Designing a nanobody against a Ferruginibacter response regulator

A phenylalanine sits on a helix of the target, a response regulator transcription factor from Ferruginibacter, with methionine and isoleucine beside it. Acidic residues lie toward one end of this hydrophobic patch, an arginine toward the other, and a loop runs alongside.

Target sequence: MAKILIVEDTEDILEMLDFIIQRHGHQSSVACCRAELLANLSIITPDLILMDVMLKNEDGRKLCKEVKETNPNIKVILLSASFEKLKTYRENKADDFIEKPFDINTLLAKINKHLS

Starting nanobody: QVQLQESGGGLVQPGGSLRLSCAASGSTSDNNITGWYRQTPGNQRELVATITDDGRIRYADSLKGRFTISRENAENTVYLQMNSLKPEDTAIYYCKYLDFGYTLLIKSYWGQGTQVTVSS

Every structure and binding effect described here is predicted by computation, and none has been measured in a laboratory. Residues are numbered sequentially along each chain, without an antibody numbering scheme.

That phenylalanine is target Phe19, and all three of the nanobody's binding loops, CDR1, CDR2 and CDR3, touch it. Each design is made from the incumbent, the best design so far, and compared with it.

1. What happens when a side chain keeps its size but changes shape, as with leucine 104 to isoleucine in CDR3? Prediction: the design is expected to be a weaker binder. Binder Leu104 lies between Met16 and Ile20 of the target helix and target Phe102, Asp103 and Ile104. With isoleucine, the model cannot place the nanobody reliably, so there are no new contacts to compare. Branching next to the backbone may fit this space poorly. The starting design remains the incumbent.

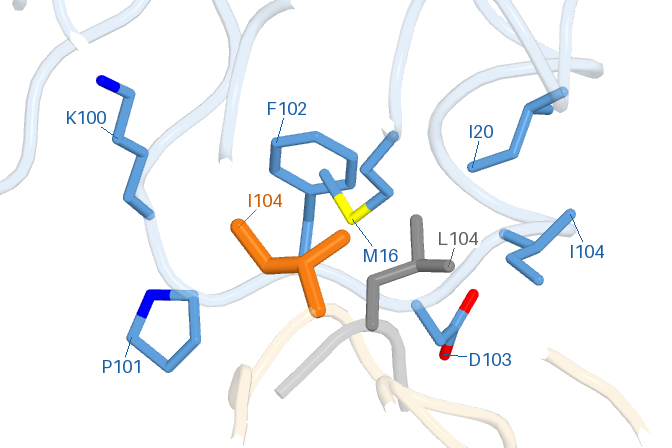
Leucine 104 to isoleucine, with the old side chain in gray, the new one in orange, and target residues including Met16, Ile20 and Phe102 in blue. Dashes in these pictures mark polar contacts in a single prediction; a bond that most other predictions lack is treated as absent in the text.

2. How does arginine 56 to asparagine, in CDR2, fare? Prediction: modelled binding is weaker, so arginine stays. Binder Arg56 rests against target Gln22 and hydrogen bonds to it, whereas the shorter asparagine hardly reaches it. Binder Arg58 picks up a hydrogen bond to Gln22 and a salt bridge to target Asp18, apparently without making up the loss.

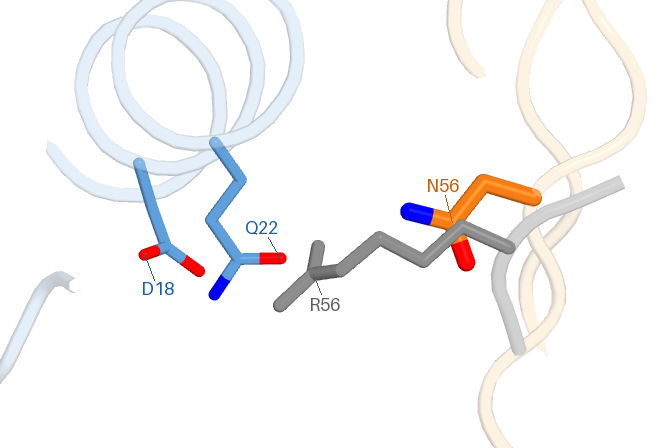
Arginine 56 to asparagine, with target Asp18 and Gln22.

3. What if serine 29 to alanine in CDR1, threonine 52 to asparagine in CDR2 and threonine 103 to tyrosine in CDR3 arrive together? Prediction: the combination is expected to enhance affinity. Binder position 29 has no persistent contact before or after, position 52 stays against target Phe19, and position 103 still only grazes target Phe102 and Asp103. Binder Tyr102 even loses its packing against target Ile104. These contacts do not explain the gain, and no single substitution can take the credit. All three pass into the new incumbent.

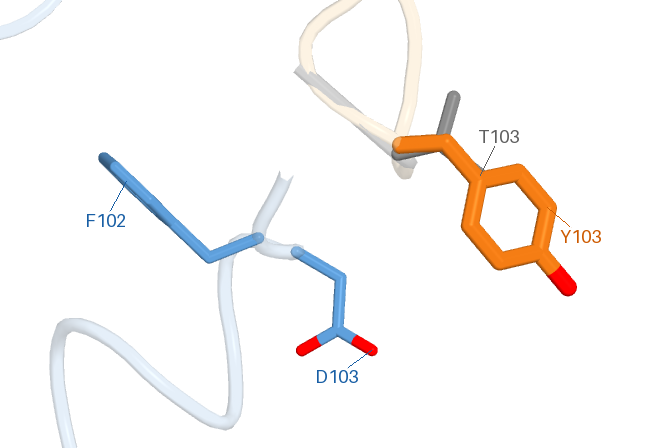
Threonine 103 to tyrosine, with target Phe102 and Asp103.

4. What follows from asparagine 31 to leucine in CDR1? Prediction: this design is less likely to bind, by the model, and is set aside. Binder Asn31 touches target Phe19 and hydrogen bonds to target Arg23. Leucine keeps the contact with the ring, but its hydrocarbon side chain cannot accept a hydrogen bond, which may be the cost in this setting.

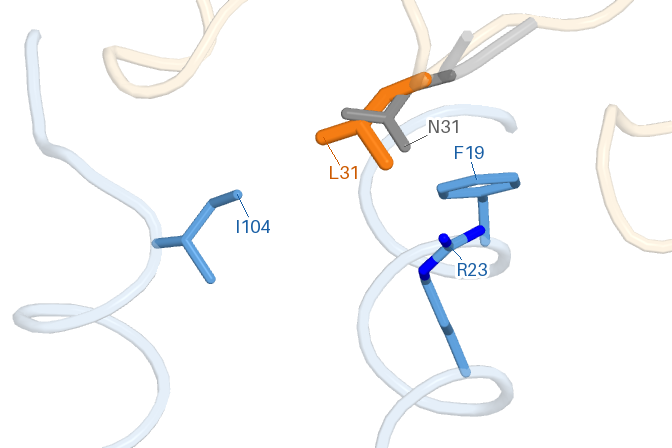
Asparagine 31 to leucine, with target Phe19, Arg23 and Ile104.

5. How does the site respond to phenylalanine 100 to methionine in CDR3? Prediction: computed binding is much weaker, and phenylalanine stays. Binder Phe100 covers target Met16, Phe19 and Ile20, the middle of the hydrophobic patch. The methionine design has no dependable bound arrangement. Both side chains are nonpolar, so the likely lesson is that a broad, rigid ring supplies a fit that a flexible chain cannot.

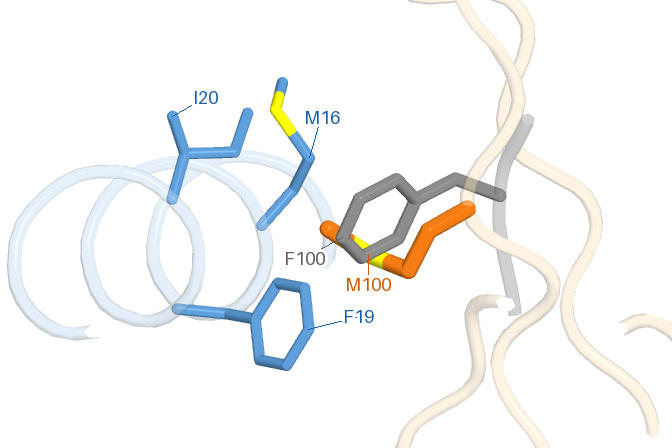
Phenylalanine 100 to methionine, with target Met16, Phe19 and Ile20.

6. What does a larger ring do, with tyrosine 102 to tryptophan in CDR3? Prediction: the substitution is expected to reduce affinity. Either residue lies against target Asp103 and Asn105 and makes a backbone-to-backbone hydrogen bond with target Ile104. Tryptophan lacks tyrosine's hydrogen bond to Asn105, but it also adds bulk, and this comparison alone cannot separate the two effects. The incumbent stands.

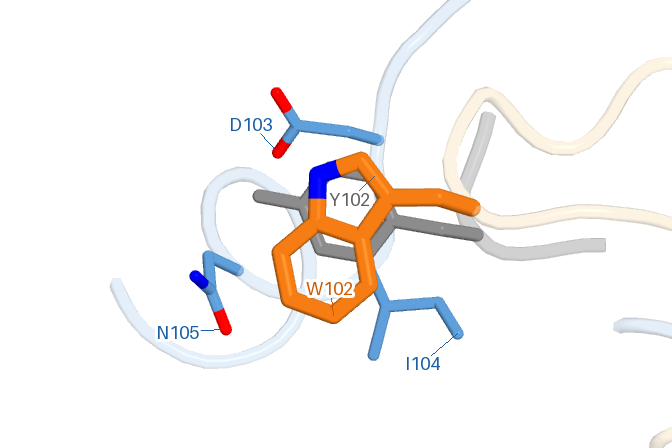
Tyrosine 102 to tryptophan, with target Asp103, Ile104 and Asn105.

7. What comes of trimming leucine 104 to alanine? Prediction: modelled binding is about the same. Alanine still touches target Met16 and Phe102 but gives up target Ile20, Asp103 and Ile104. Meanwhile binder Phe100 reaches target Ile104, and binder Leu105 meets target Pro101. Neighbours may be compensating, which would make a small residue easier to accommodate here than the differently branched isoleucine. The incumbent keeps leucine.

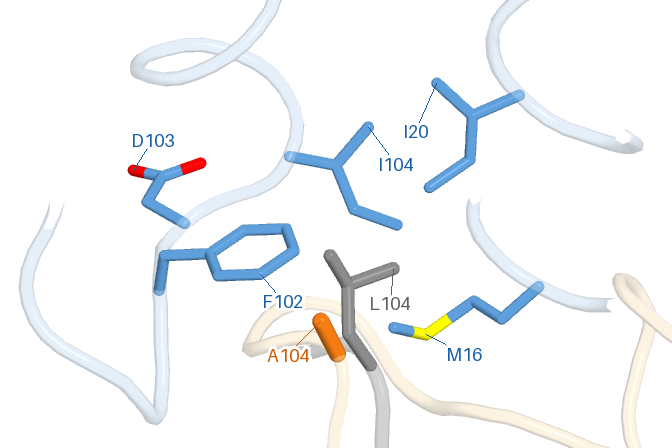
Leucine 104 to alanine, with target Met16, Ile20, Phe102, Asp103 and Ile104.

8. What is the effect of removing a charge from CDR2, with aspartate 53 to valine? Prediction: the design is expected to be a stronger binder, and it becomes the incumbent. Binder Asp53 contacts target Phe19 and forms a salt bridge with target Arg23, while valine retains only the ring contact. Burying a carboxylate means stripping away water, so a nonpolar group may suit Phe19 better. Neighbouring binder Asp54 also offers Arg23 a partner, perhaps making the lost bridge dispensable.

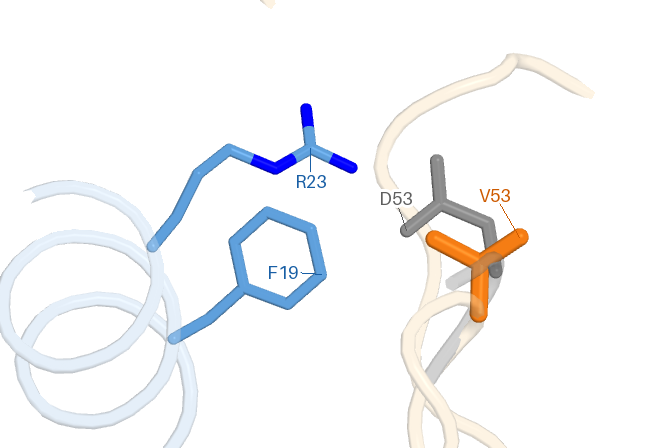
Aspartate 53 to valine, with target Phe19 and Arg23.

9. And in the same loop, what about arginine 56 to serine? Prediction: the nanobody is far less likely to bind, by the model. In this incumbent, binder Arg56 lies along target Asp18 and Gln22 and forms a salt bridge with Asp18. Serine merely brushes Gln22. Binder Arg58 switches from target Glu15 to Asp18, binder Tyr37 gains a hydrogen bond to Glu15, and binder Lys96 gains a salt bridge to target Glu11, yet these shifts seem insufficient. As with asparagine, the result suggests a need for arginine's reach, charge or both, and arginine is retained.

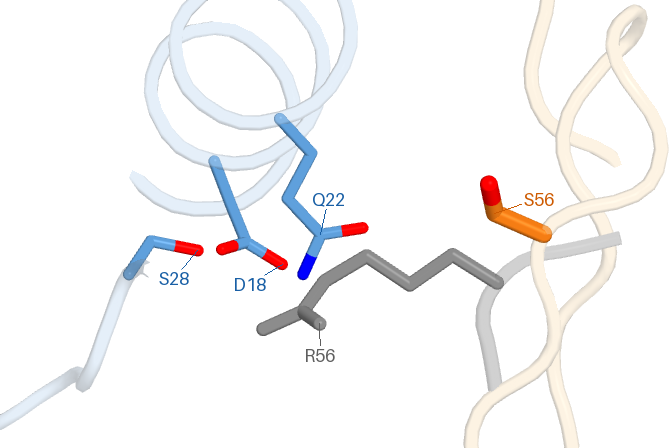
Arginine 56 to serine, with target Asp18, Gln22 and Ser28.

10. How do asparagine 31 to leucine, asparagine 52 to glutamine and phenylalanine 100 to glutamine behave as a set? Prediction: together they are expected to reduce affinity, and none is kept. Binder Leu31 touches target Phe19, Ile20 and Arg23 but loses the hydrogen bond to Arg23, while binder Gln52 stays on Phe19. Binder Gln100 holds only target Met16, letting go of Phe19 and Ile20, and among other shifts binder Leu104 leaves Met16. A polar amide on the hydrophobic patch is a plausible cause, though the substitutions cannot be judged separately.

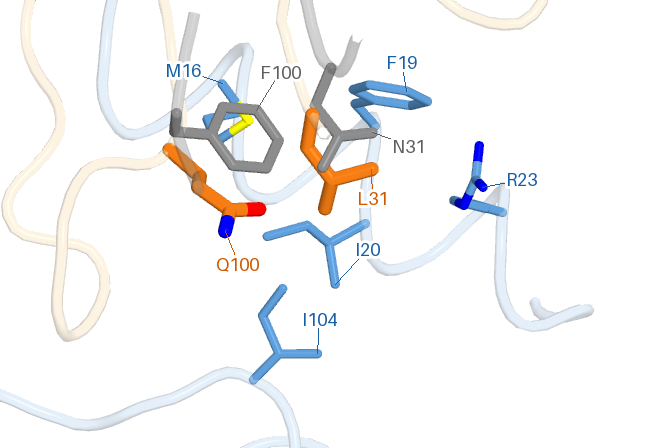
Asparagine 31 to leucine and phenylalanine 100 to glutamine, with target Met16, Phe19, Ile20 and Arg23.

11. What happens without the hydroxyl, in tyrosine 102 to phenylalanine? Prediction: computed binding is essentially unchanged, and tyrosine stays. The hydrogen bond to target Asn105 disappears, but the ring still lies against target Asp103, Ile104 and Asn105, and the backbone bond to Ile104 survives. The hydroxyl therefore seems to add little, which points to size or shape as the trouble with tryptophan.

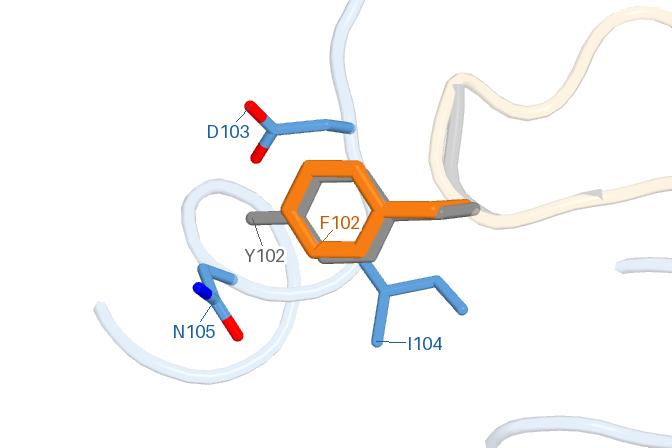
Tyrosine 102 to phenylalanine, with target Asp103, Ile104 and Asn105.

12. What does an aromatic ring do in CDR1, with asparagine 31 to tyrosine? Prediction: the design is about as likely to bind as the incumbent, by the model. Tyrosine keeps the contact with target Phe19 and trades the hydrogen bond to target Arg23 for packing against Arg23 and target Ile104. Binder Asp54 also comes to touch Phe19. The gains and the loss may simply balance, and asparagine remains.

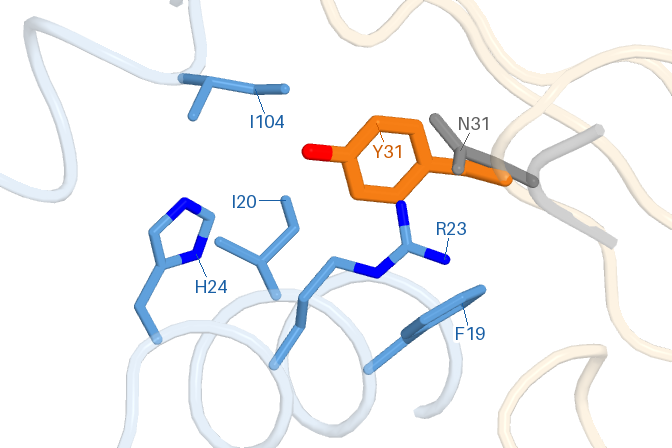
Asparagine 31 to tyrosine, with target residues including Phe19, Arg23 and Ile104.

13. How does a charge reversal in CDR3, lysine 96 to glutamate, play out? Prediction: the design is expected to be a much weaker binder. Binder Lys96 forms a salt bridge with target Asp12, and with glutamate the model settles on no convincing complex. Target Glu11 and Glu15 lie close by, so the substitution probably turns attraction to an acidic surface into repulsion. Lysine is kept.

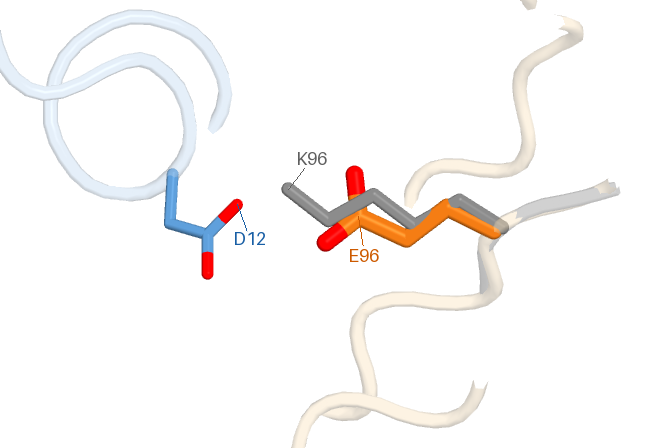
Lysine 96 to glutamate, with the variant laid onto the earlier design's pose beside target Asp12.

14. What should we expect from isoleucine 106 to proline, also in CDR3? Prediction: modelled binding is stronger, making this the incumbent. Proline touches the same target residues as isoleucine: Asp12, Ile13 and Met16. The differences appear elsewhere, as binder Lys96 adds a salt bridge to target Glu11, binder Tyr103 settles against target Asp103, and binder Asp54 meets target Phe19. Proline restricts the backbone, so it may hold the loop in a shape that suits the site.

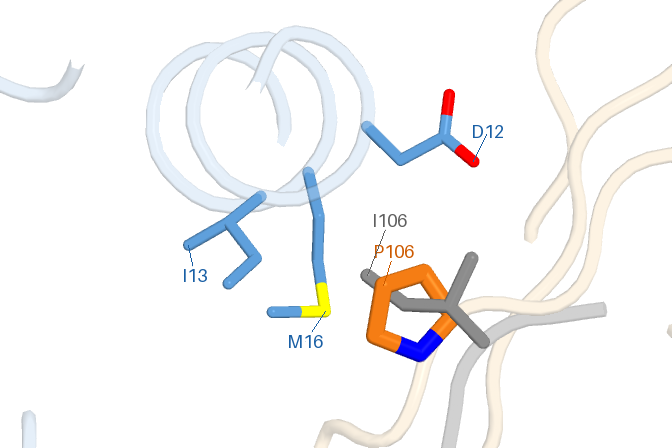
Isoleucine 106 to proline, with target Asp12, Ile13 and Met16.

15. Where does leucine 104 to glutamate lead? Prediction: it is expected to reduce affinity sharply, and leucine stays. Binder Leu104 now nestles among target Met16, Ile20, Phe102, Asp103, Ile104 and Leu107. Glutamate makes no lasting contact, and binder Tyr102 loses its packing on target Asp103 and its hydrogen bond to target Asn105. Since alanine is tolerated, the likely problem is placing a negative charge in a largely nonpolar pocket edged by an aspartate.

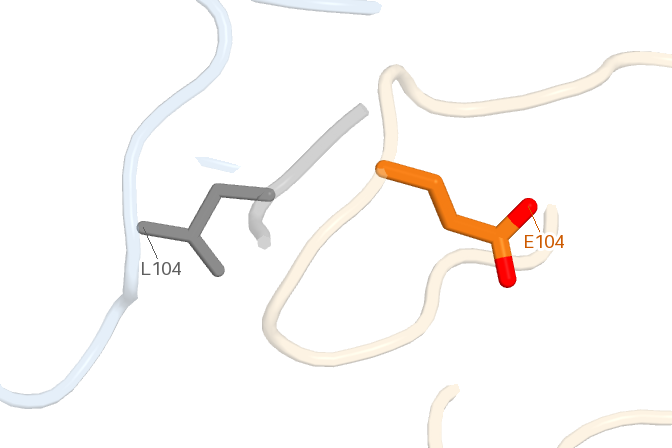
Leucine 104 to glutamate, with the old binder laid onto the new pose.

16. What results from combining isoleucine 33 to valine in CDR1 with glycine 101 to aspartate and proline 106 to leucine in CDR3? Prediction: computed binding is weaker, so the incumbent holds. Binder Ile33 lies against target Glu15 and Phe19, whereas valine only skims Glu15. Binder Asp101 scarcely meets target Ile104, where glycine has no regular contact, and binder Leu106 keeps proline's partners. Binder Thr50 gains a hydrogen bond to Glu15, but the Lys96 bridge to target Glu11 and the Tyr103 contact with target Asp103 vanish. Both arrive with proline, which fits a role in loop shape, although any of the three substitutions could contribute.

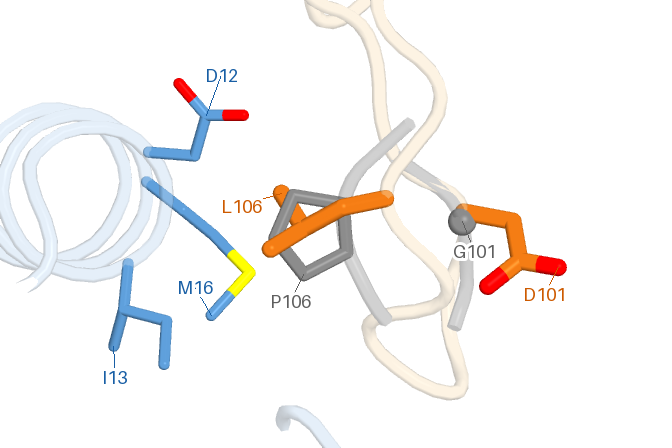
Proline 106 to leucine and glycine 101 to aspartate, with target Asp12, Ile13 and Met16.

17. How does asparagine 31 to leucine fare alone, now that binder Val53 and Pro106 are present? Prediction: expected affinity is about level, and asparagine is retained. Leucine again keeps target Phe19 and loses the hydrogen bond to target Arg23. This time binder Asp54 gains packing against Arg23, while binder Tyr102 loses packing against target Ile104. The added contact may soften the loss seen in design 4, suggesting that this position's contribution depends on its surroundings.

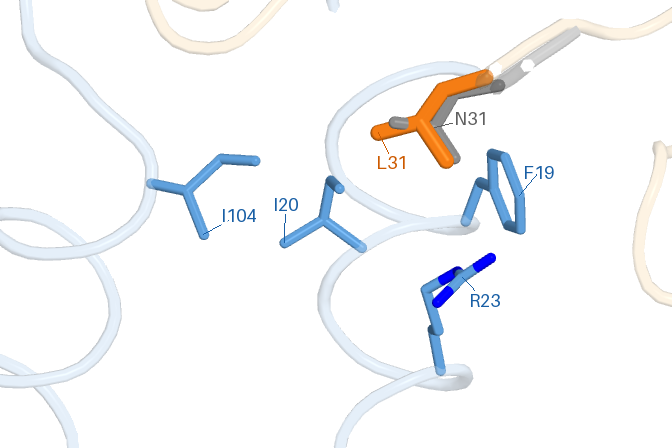
Asparagine 31 to leucine, with target Phe19, Ile20, Arg23 and Ile104.

The best design overall is design 14, which carries serine 29 to alanine, threonine 52 to asparagine, aspartate 53 to valine, threonine 103 to tyrosine and isoleucine 106 to proline. Its predicted binding is much stronger than that of the starting nanobody, and its interface is modelled with confidence.

Final nanobody: QVQLQESGGGLVQPGGSLRLSCAASGSTADNNITGWYRQTPGNQRELVATINVDGRIRYADSLKGRFTISRENAENTVYLQMNSLKPEDTAIYYCKYLDFGYYLLPKSYWGQGTQVTVSS

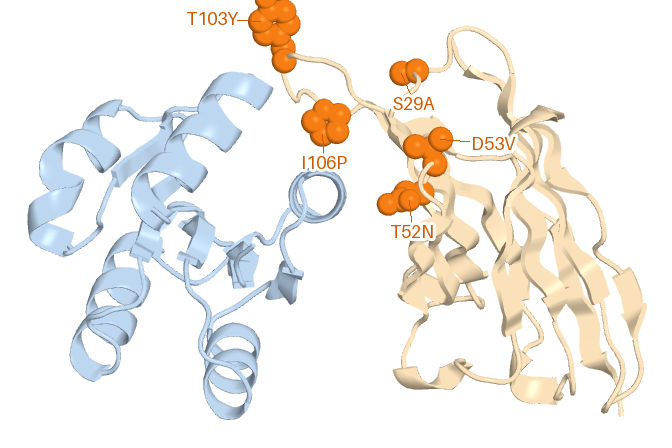
The whole final complex, with the target in pale blue, the binder in pale orange and the side chains that differ from the start as orange spheres.

What, then, does this target want from a binder? The predictions favor nonpolar cover for target Met16, Phe19 and Ile20, with a phenylalanine ring at binder position 100 and valine in preference to aspartate at 53. At binder position 104 they accept leucine or alanine. At 102, tyrosine or phenylalanine lies along the target loop with a backbone hydrogen bond to target Ile104, and at 106 proline is favored, possibly for the shape it gives CDR3.

Around that core, the predictions favor long, positively charged side chains: binder Lys96 facing target Glu11 and Asp12, and binder Arg56 reaching toward target Asp18 and Gln22. Binder Asp54 pairs with target Arg23, and binder position 31 allows some variety, though nothing tried improves on asparagine. The choices to avoid in the binder are above all glutamate at 96 or 104, methionine at 100 and serine at 56, followed by asparagine at 56, isoleucine at 104 and tryptophan at 102.